# Fitting a minibinder to the GIY-YIG domain of UvrC

A surface that mixes aromatic rings and aliphatic side chains with basic residues and exposed backbone poses a chemical problem: a binder has to cover the nonpolar parts without leaving polar groups buried and unpaired. Here that surface belonged to the GIY-YIG domain of UvrABC system protein C from Christiangramia forsetii, and the binder was a helical protein of 83 residues. All structures and binding outcomes below were computed, and none came from an assay.

Target sequence: NSPGVYQYFDKNGKILYVGKAKNLKKRVTSYFNKNHDSHRIGVMVKKICEIKHIVVASETDALLLENNLIKKHQPRFNV

Starting binder: PPDISGLPPEERRAIIILRKRDAIERAVRAGDERATLALLEGATDEQFGIIASDLIEELFGTADGEFLIAMLNEHLRRRAARQ

Folding the sequences together gives this model.
Amino acid sequence: NSPGVYQYFDKNGKILYVGKAKNLKKRVTSYFNKNHDSHRIGVMVKKICEIKHIVVASETDALLLENNLIKKHQPRFNV
Amino acid sequence: PPDISGLPPEERRAIIILRKRDAIERAVRAGDERATLALLEGATDEQFGIIASDLIEELFGTADGEFLIAMLNEHLRRRAARQ
């Protein structure tokens, strides 16, 4: 698996959310945390029209790209 | 699949999400476009959001990841066409 960044876009091409892909396996307990935020997730999903992604060479590059995209765009659904 | 009706609601929701996630992953790894799209259509918005992000991250940078993202975008296109 390669690291990278993915983005959710609305119908107008505005970034809604930026996510980072890393080589860590998720545990069952992480789904309990996401379940508590399910309303916010549902609101975001209703707006998504397109998913794009960028593969990078390292987890460090993925972190830097993610941080840069969040700083630049201040996506509504990133914390 | 085992009966989960006696579990607390939070545990039931988490197990349902994991089962759907696993079914979608199996369809993606099999390259089964029809099954993948049918499973995505059966997910609530909350389930879709949780599962899509999880599987994108799990399969990222692989052929299965490319197929998954193509299927997610096709699902979104079909949804937009119904509106």

In the starting model, binder helix 1 lay against target V28, Y31 and F32, while helix 3 ran from target V45 and K46 to Y6 and Y8. The following loop set binder F60 on the target's strands, and helix 4 passed over target H53 and I51. In each round, a script changed the current lead, meaning the best binder so far, and the result was compared with that lead.

## Along helix 3

Round 1 made the change D45->A in helix 3, where the aspartate had rested on target V45 and formed a salt bridge with K46. Predicted binding was essentially unchanged, and the starting design stayed. The alanine lay against target G42, V45 and K46, and binder E58 gained a salt bridge to target K25. The original ion pair was probably either dispensable or compensated.

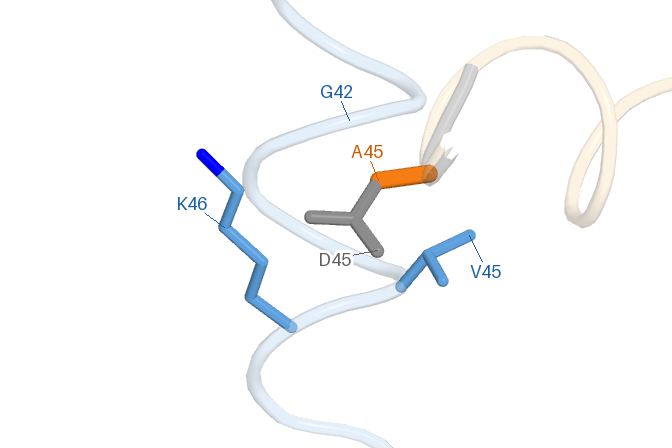
D45->A beside target G42, V45 and K46, with the old side chain in gray, the new one in orange and target residues in blue. The close-ups each come from a single predicted structure, whose polar contacts are dashed; the description keeps to bonds found in a majority of the models.

Round 2 combined D45->T and E46->T in helix 3 with I69->A in helix 4. D45 had contacted target V45 and K46, E46 had met target S38 and G42, and I69 had covered target H53. The set was predicted to weaken binding and was dropped. T45 touched target G42 and V45, and T46 touched target I41 and hydrogen-bonded to the S38 backbone, but A69 had no steady partner. Uncovering the histidine may have contributed, although no change was isolated.

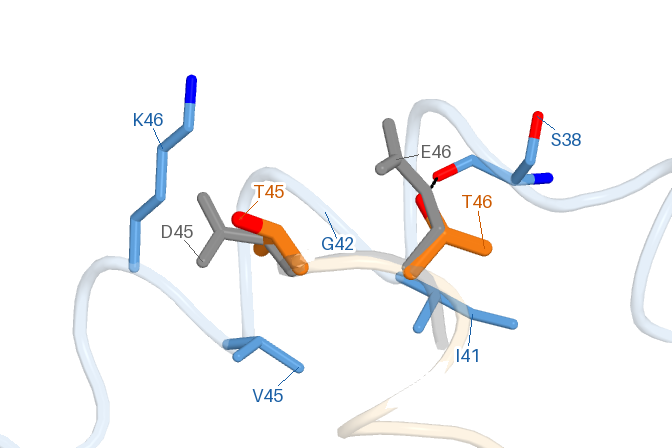
D45->T and E46->T with target S38, I41, G42, V45 and K46.

In round 3, S53->A removed a helix 3 hydroxyl that had hydrogen-bonded to target Y8. This was predicted to stabilize the complex slightly, and the variant became the current lead. Alanine only grazed target Y6 and Y8, and binder R21 lost its hydrogen bond to target Y31. The contacts did not explain the gain, which may have come from alanine's greater preference for a helix.

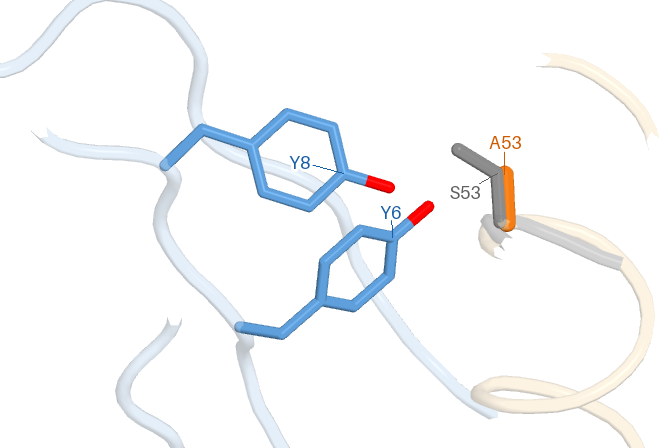
S53->A next to target Y6 and Y8.

## The F60 loop and the surrounding helices

Round 4 tried T62->Q at a loop position that had leaned on target N1. The change was predicted to destabilize the complex and was not kept. Glutamine added a hydrogen bond to that residue, but backbone hydrogen bonds from binder E58 to target N1 and from binder F60 to target S2 disappeared. The new bond seemed a poor trade for the loop's backbone pairing.

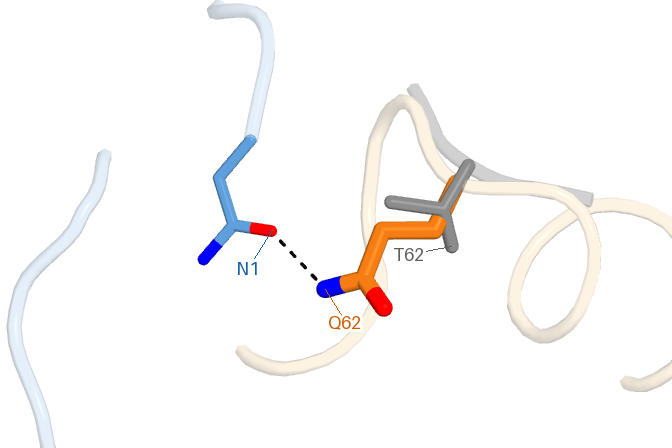
T62->Q beside target N1.

Round 5 introduced R21->G in helix 1, where the arginine by then only brushed target Y31. Binding was predicted to weaken, so arginine stayed. Glycine was similarly marginal against the tyrosine, and although binder E10 reached target N35 and H36, binder F60 lost its backbone bond to target S2. A flexible glycine may have loosened the helix and shifted the binder's seating.

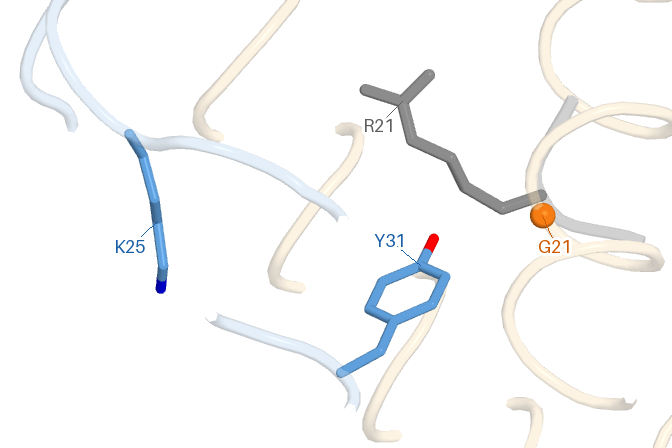
R21->G with target K25 and Y31.

In round 6, L76->F enlarged a helix 4 residue that had nestled against target I48, C49 and I51. The predicted stability of the complex was about the same, and leucine was retained. Phenylalanine covered the same residues, suggesting that this nonpolar patch had room for a ring but little more to offer it.

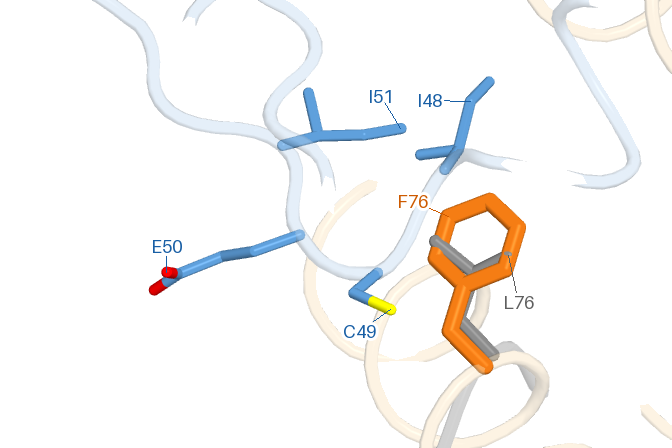
L76->F against target I48, C49, E50 and I51.

Round 7 made G61->N in the loop, where glycine had made only glancing contact with target S2 and V55. It was predicted to weaken binding and was set aside. Asparagine settled against target V55, but the backbone bonds to target N1 and S2 were lost, as in round 4. Glycine probably allowed a loop shape that was harder to adopt with a side chain.

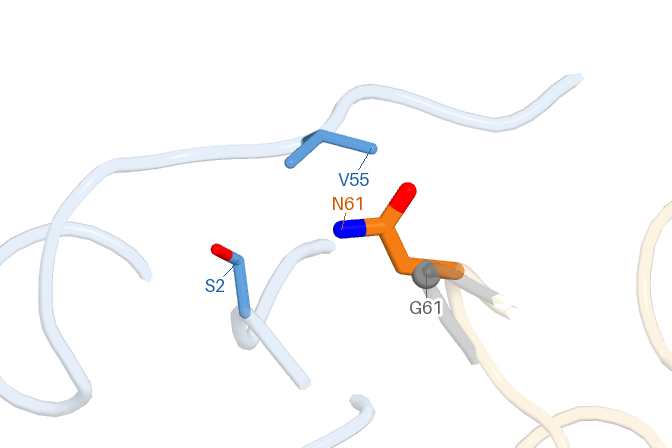
G61->N near target S2 and V55.

Round 8 tested N73->W in helix 4, replacing an amide that had hydrogen-bonded to the backbone of target I51. The change was predicted to destabilize the complex greatly and was discarded. The binder could not be placed reliably, so no new contacts could be read. Plausibly, a bulky ring did not fit where the helix approached the target's backbone.

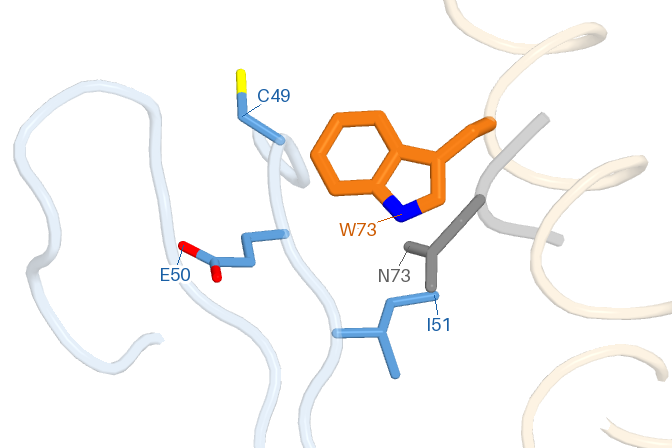
N73->W with target C49, E50 and I51.

Round 9 altered helix 3 with I50->M, A53->I and I56->F. I50 had lain on target Y31, A53 had skimmed target Y6 and Y8, and I56 had contacted target Y6 and I51. Together they were predicted to weaken binding sharply, and none was kept. M50 moved to target K34, I53 made only faint contacts, and F56 added target Y8, while binder E57 lost both its hydrogen bond and its packing with target Y6. Added bulk may have displaced the helix, but no single change could be blamed.

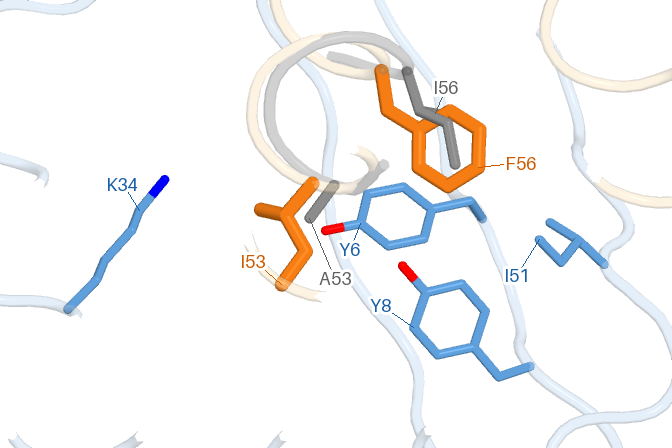
I56->F and A53->I among target Y6, Y8, K34 and I51.

## Helix 1 and the periphery

In round 10, L18->A shortened a helix 1 side chain that had pressed on target Y31. This was predicted to strengthen binding and joined S53->A in the current lead. Alanine contacted target V28 and Y31, binder I17 and R13 engaged that tyrosine and its backbone, and binder E57 formed a backbone bond with target N23. The smaller residue probably let the helix settle closer.

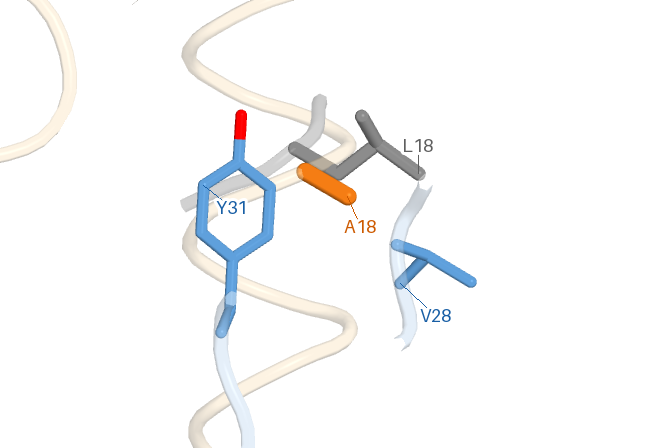
L18->A beside target V28 and Y31.

Round 11 combined R34->A in helix 2, A43->L in the loop after it and H75->F in helix 4. None of the old residues had a lasting contact with the target. The combination was predicted to stabilize the complex, and all three changes were carried forward. The new residues also stayed off the target, so contacts offered no explanation. Better packing within the binder was one possibility, with each change's share unknown.

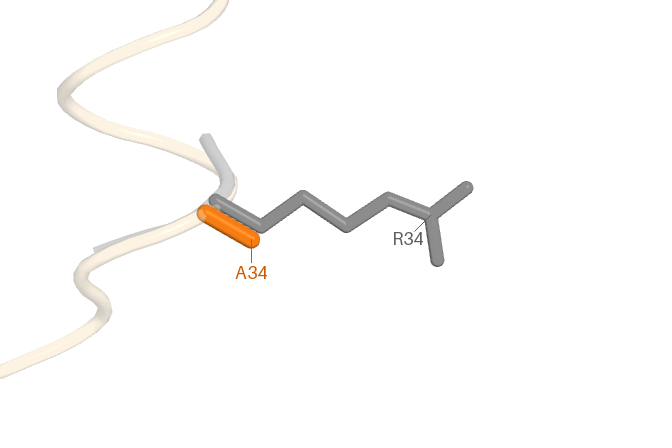
R34->A, with no target residue near enough to be drawn.

Round 12 reversed a helix 4 charge with E66->R, where glutamate had hydrogen-bonded to target H53. The reversal was predicted to weaken binding and was rejected. Arginine scarcely reached the histidine, and the backbone bonds gained in round 10 were lost. A carboxylate, able to accept a hydrogen bond from the imidazole ring, appeared the better partner.

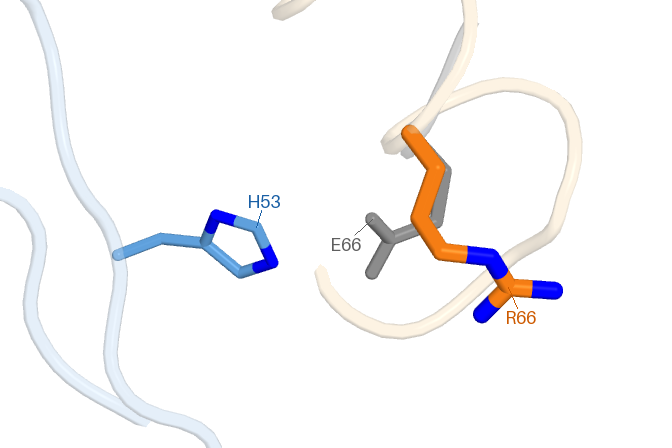
E66->R next to target H53.

Round 13 joined R13->K and A14->V in helix 1 with G61->K in the loop. R13 had bonded to the backbone of target Y31, A14 had sat on target Y31 and F32, and G61 had grazed target S2. The set was predicted to destabilize the complex severely and was dropped. K13 touched target Y31 and bonded to S38, V14 kept both aromatic partners, and K61 met target S2 and V55. Crowding under helix 1 or the loss of the loop glycine could have contributed, the latter in line with round 7.

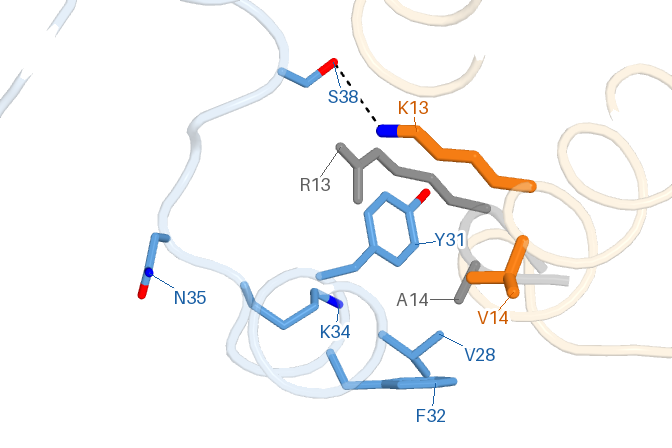
A14->V and R13->K near target Y31, F32 and S38.

Round 14 made I15->A in helix 1, at a residue that had lightly touched target V28. Binding was predicted to strengthen, and this variant became the current lead. Alanine only skirted target T29, but binder D54 and E57 both gained salt bridges to target R27, while binder E25 lost one to target K25. The benefit was probably indirect, arising from a rearranged interface.

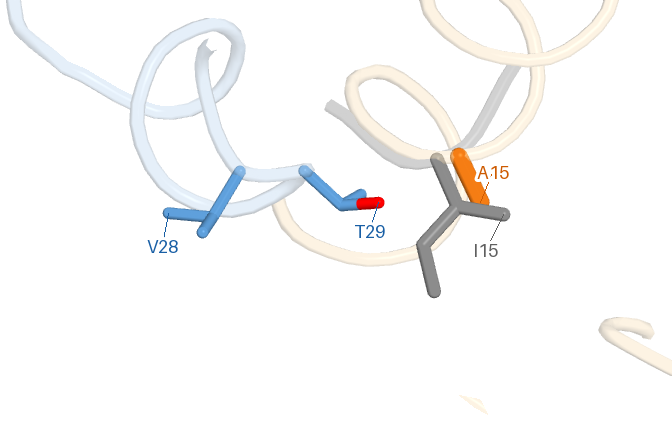
I15->A with target V28 and T29.

## The target's strands and aromatic patches

In round 15, A53->G removed the helix 3 methyl group that had brushed target Y6 and Y8. Predicted binding held about level, so alanine remained. Glycine made only slight contacts, and binder E57 paired with target K26 as the salt bridges to target R27 disappeared. The neighboring basic residues may have served as alternative partners for this acidic stretch.

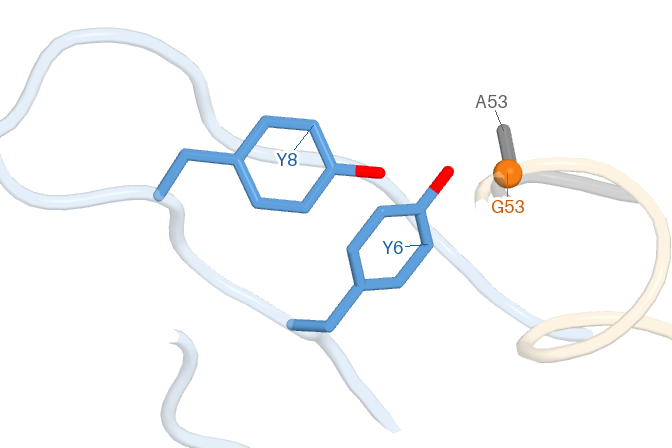
A53->G beside target Y6 and Y8.

Round 16 brought together A14->Q in helix 1 and E66->N and N73->Y in helix 4. A14 had contacted target F32 and N33, E66 had bonded to target H53, and N73 had lain on target I51 and bonded to its backbone. The changes were predicted to weaken binding greatly and were not adopted. Q14 retained target F32, N66 hardly met target H53, and Y73 preserved the contacts with target I51. The lost histidine bond and the bulk at position 73 echoed rounds 12 and 8, though their effects could not be separated.

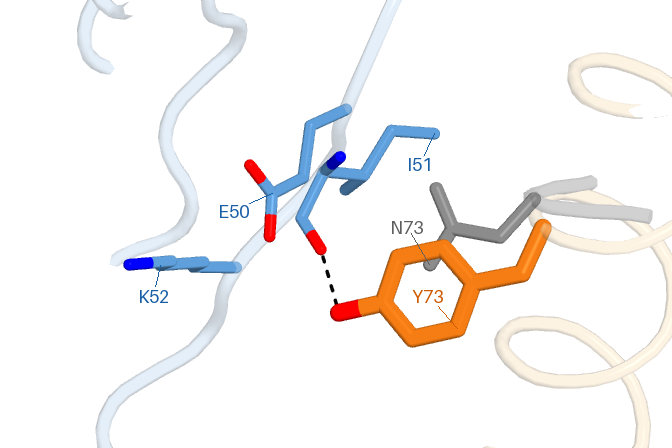
N73->Y with target E50, I51 and K52.

Round 17 combined E25->D in helix 1, F60->Y in the loop and I69->N in helix 4. E25 had no steady partner, and I69 had covered target H53. F60 had paired with the backbone of target S2 and lain among target P3 to Y6, A21 and H53 to V55. The trio was predicted to destabilize the complex and was discarded. Y60 bonded to the backbone of target S2, P3 and G4 but left V5, I54 and V55, while N69 made only faint contacts and D25 nothing lasting. Polar groups probably suited these packing sites poorly, although no change was tested alone.

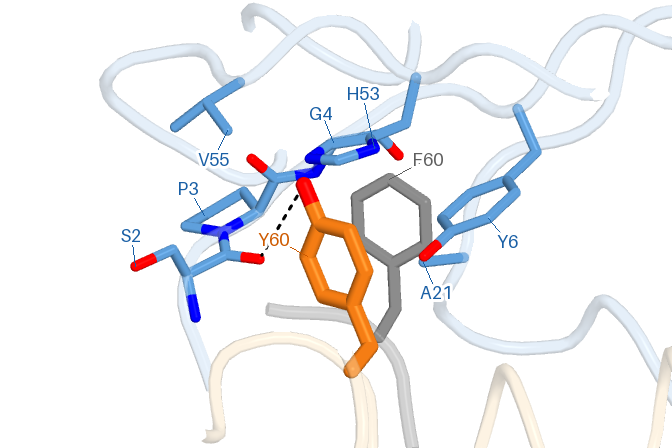
F60->Y among target S2, P3, G4, Y6, A21, H53 and V55.

Round 18 applied A18->L in helix 1, where alanine had come to rest on target F32. Restoring leucine was predicted to weaken binding, and alanine was kept. Leucine returned to target Y31, while binder D54 lost target R27 and binder F60 lost target Y6. As in round 10, a small residue here seemed to allow a better fit elsewhere.

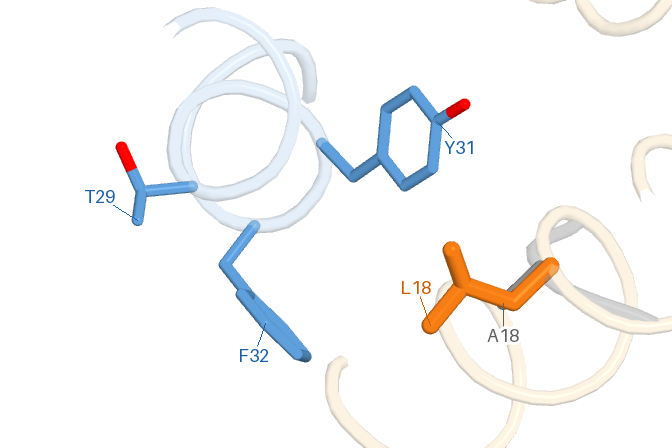
A18->L near target T29, Y31 and F32.

Round 19 tried A52->I in helix 3, where alanine had only just reached target Y8. The predicted effect on stability was negligible, and the current lead stood. Isoleucine made fuller contact with that tyrosine, but binder F60 lost its contact with target Y6, so gains and losses may have cancelled.

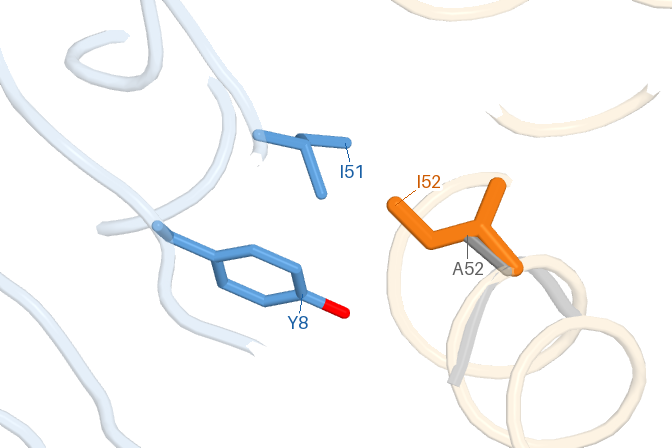
A52->I beside target Y8 and I51.

## The interface as a whole

The best design was the lead from round 14, carrying I15->A, L18->A, R34->A, A43->L, S53->A and H75->F. Together these changes were predicted to strengthen binding greatly over the start, and the interface was modelled with confidence.

Final binder: PPDISGLPPEERRAAIIARKRDAIERAVRAGDEAATLALLEGLTDEQFGIIAADLIEELFGTADGEFLIAMLNEFLRRRAARQ

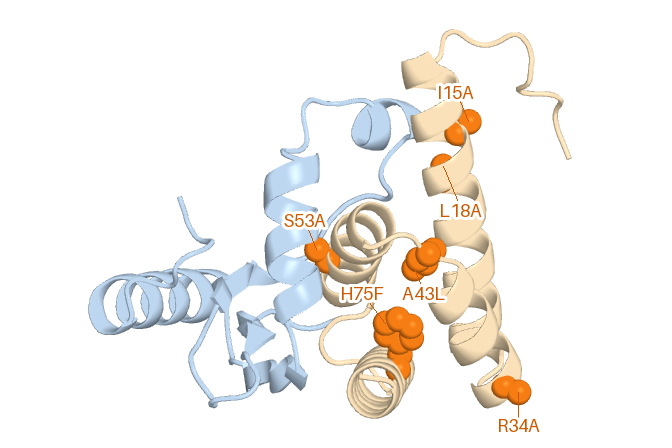
The final complex, with the target in pale blue, the binder in pale orange and side chains that differ from the start as orange spheres.

The predictions favored a binder with F60 seated on the target's strands and a loop able to pair with target N1 and S2, which went with glycine at 61 and threonine at 62. On helix 4, they favored acidic E66 beside target H53 and compact, polar N73 at the backbone of target I51. Nonpolar I69, L72 and L76 covered the same stretch, and binder R79 bonded to the backbone of target V45 and I48. On helix 3, acidic D54 and E57 faced target R27, while binder I56 and E57 held target Y6.

Small side chains were favored at binder positions 15 and 18, and slightly so for alanine over serine at 53, in an arrangement that gathered binder A14, I17, A18, R21 and I50 around target F32. Removing the charge at position 45 or adding bulk at 52 or 76 made little predicted difference. The predictions argued against glycine at 21, arginine at 66, larger loop residues at 61 or 62 and an aromatic ring at 73. On the weaker evidence of combined changes, they also disfavored added bulk at 53 and 56 and polar replacements at 60 and 69.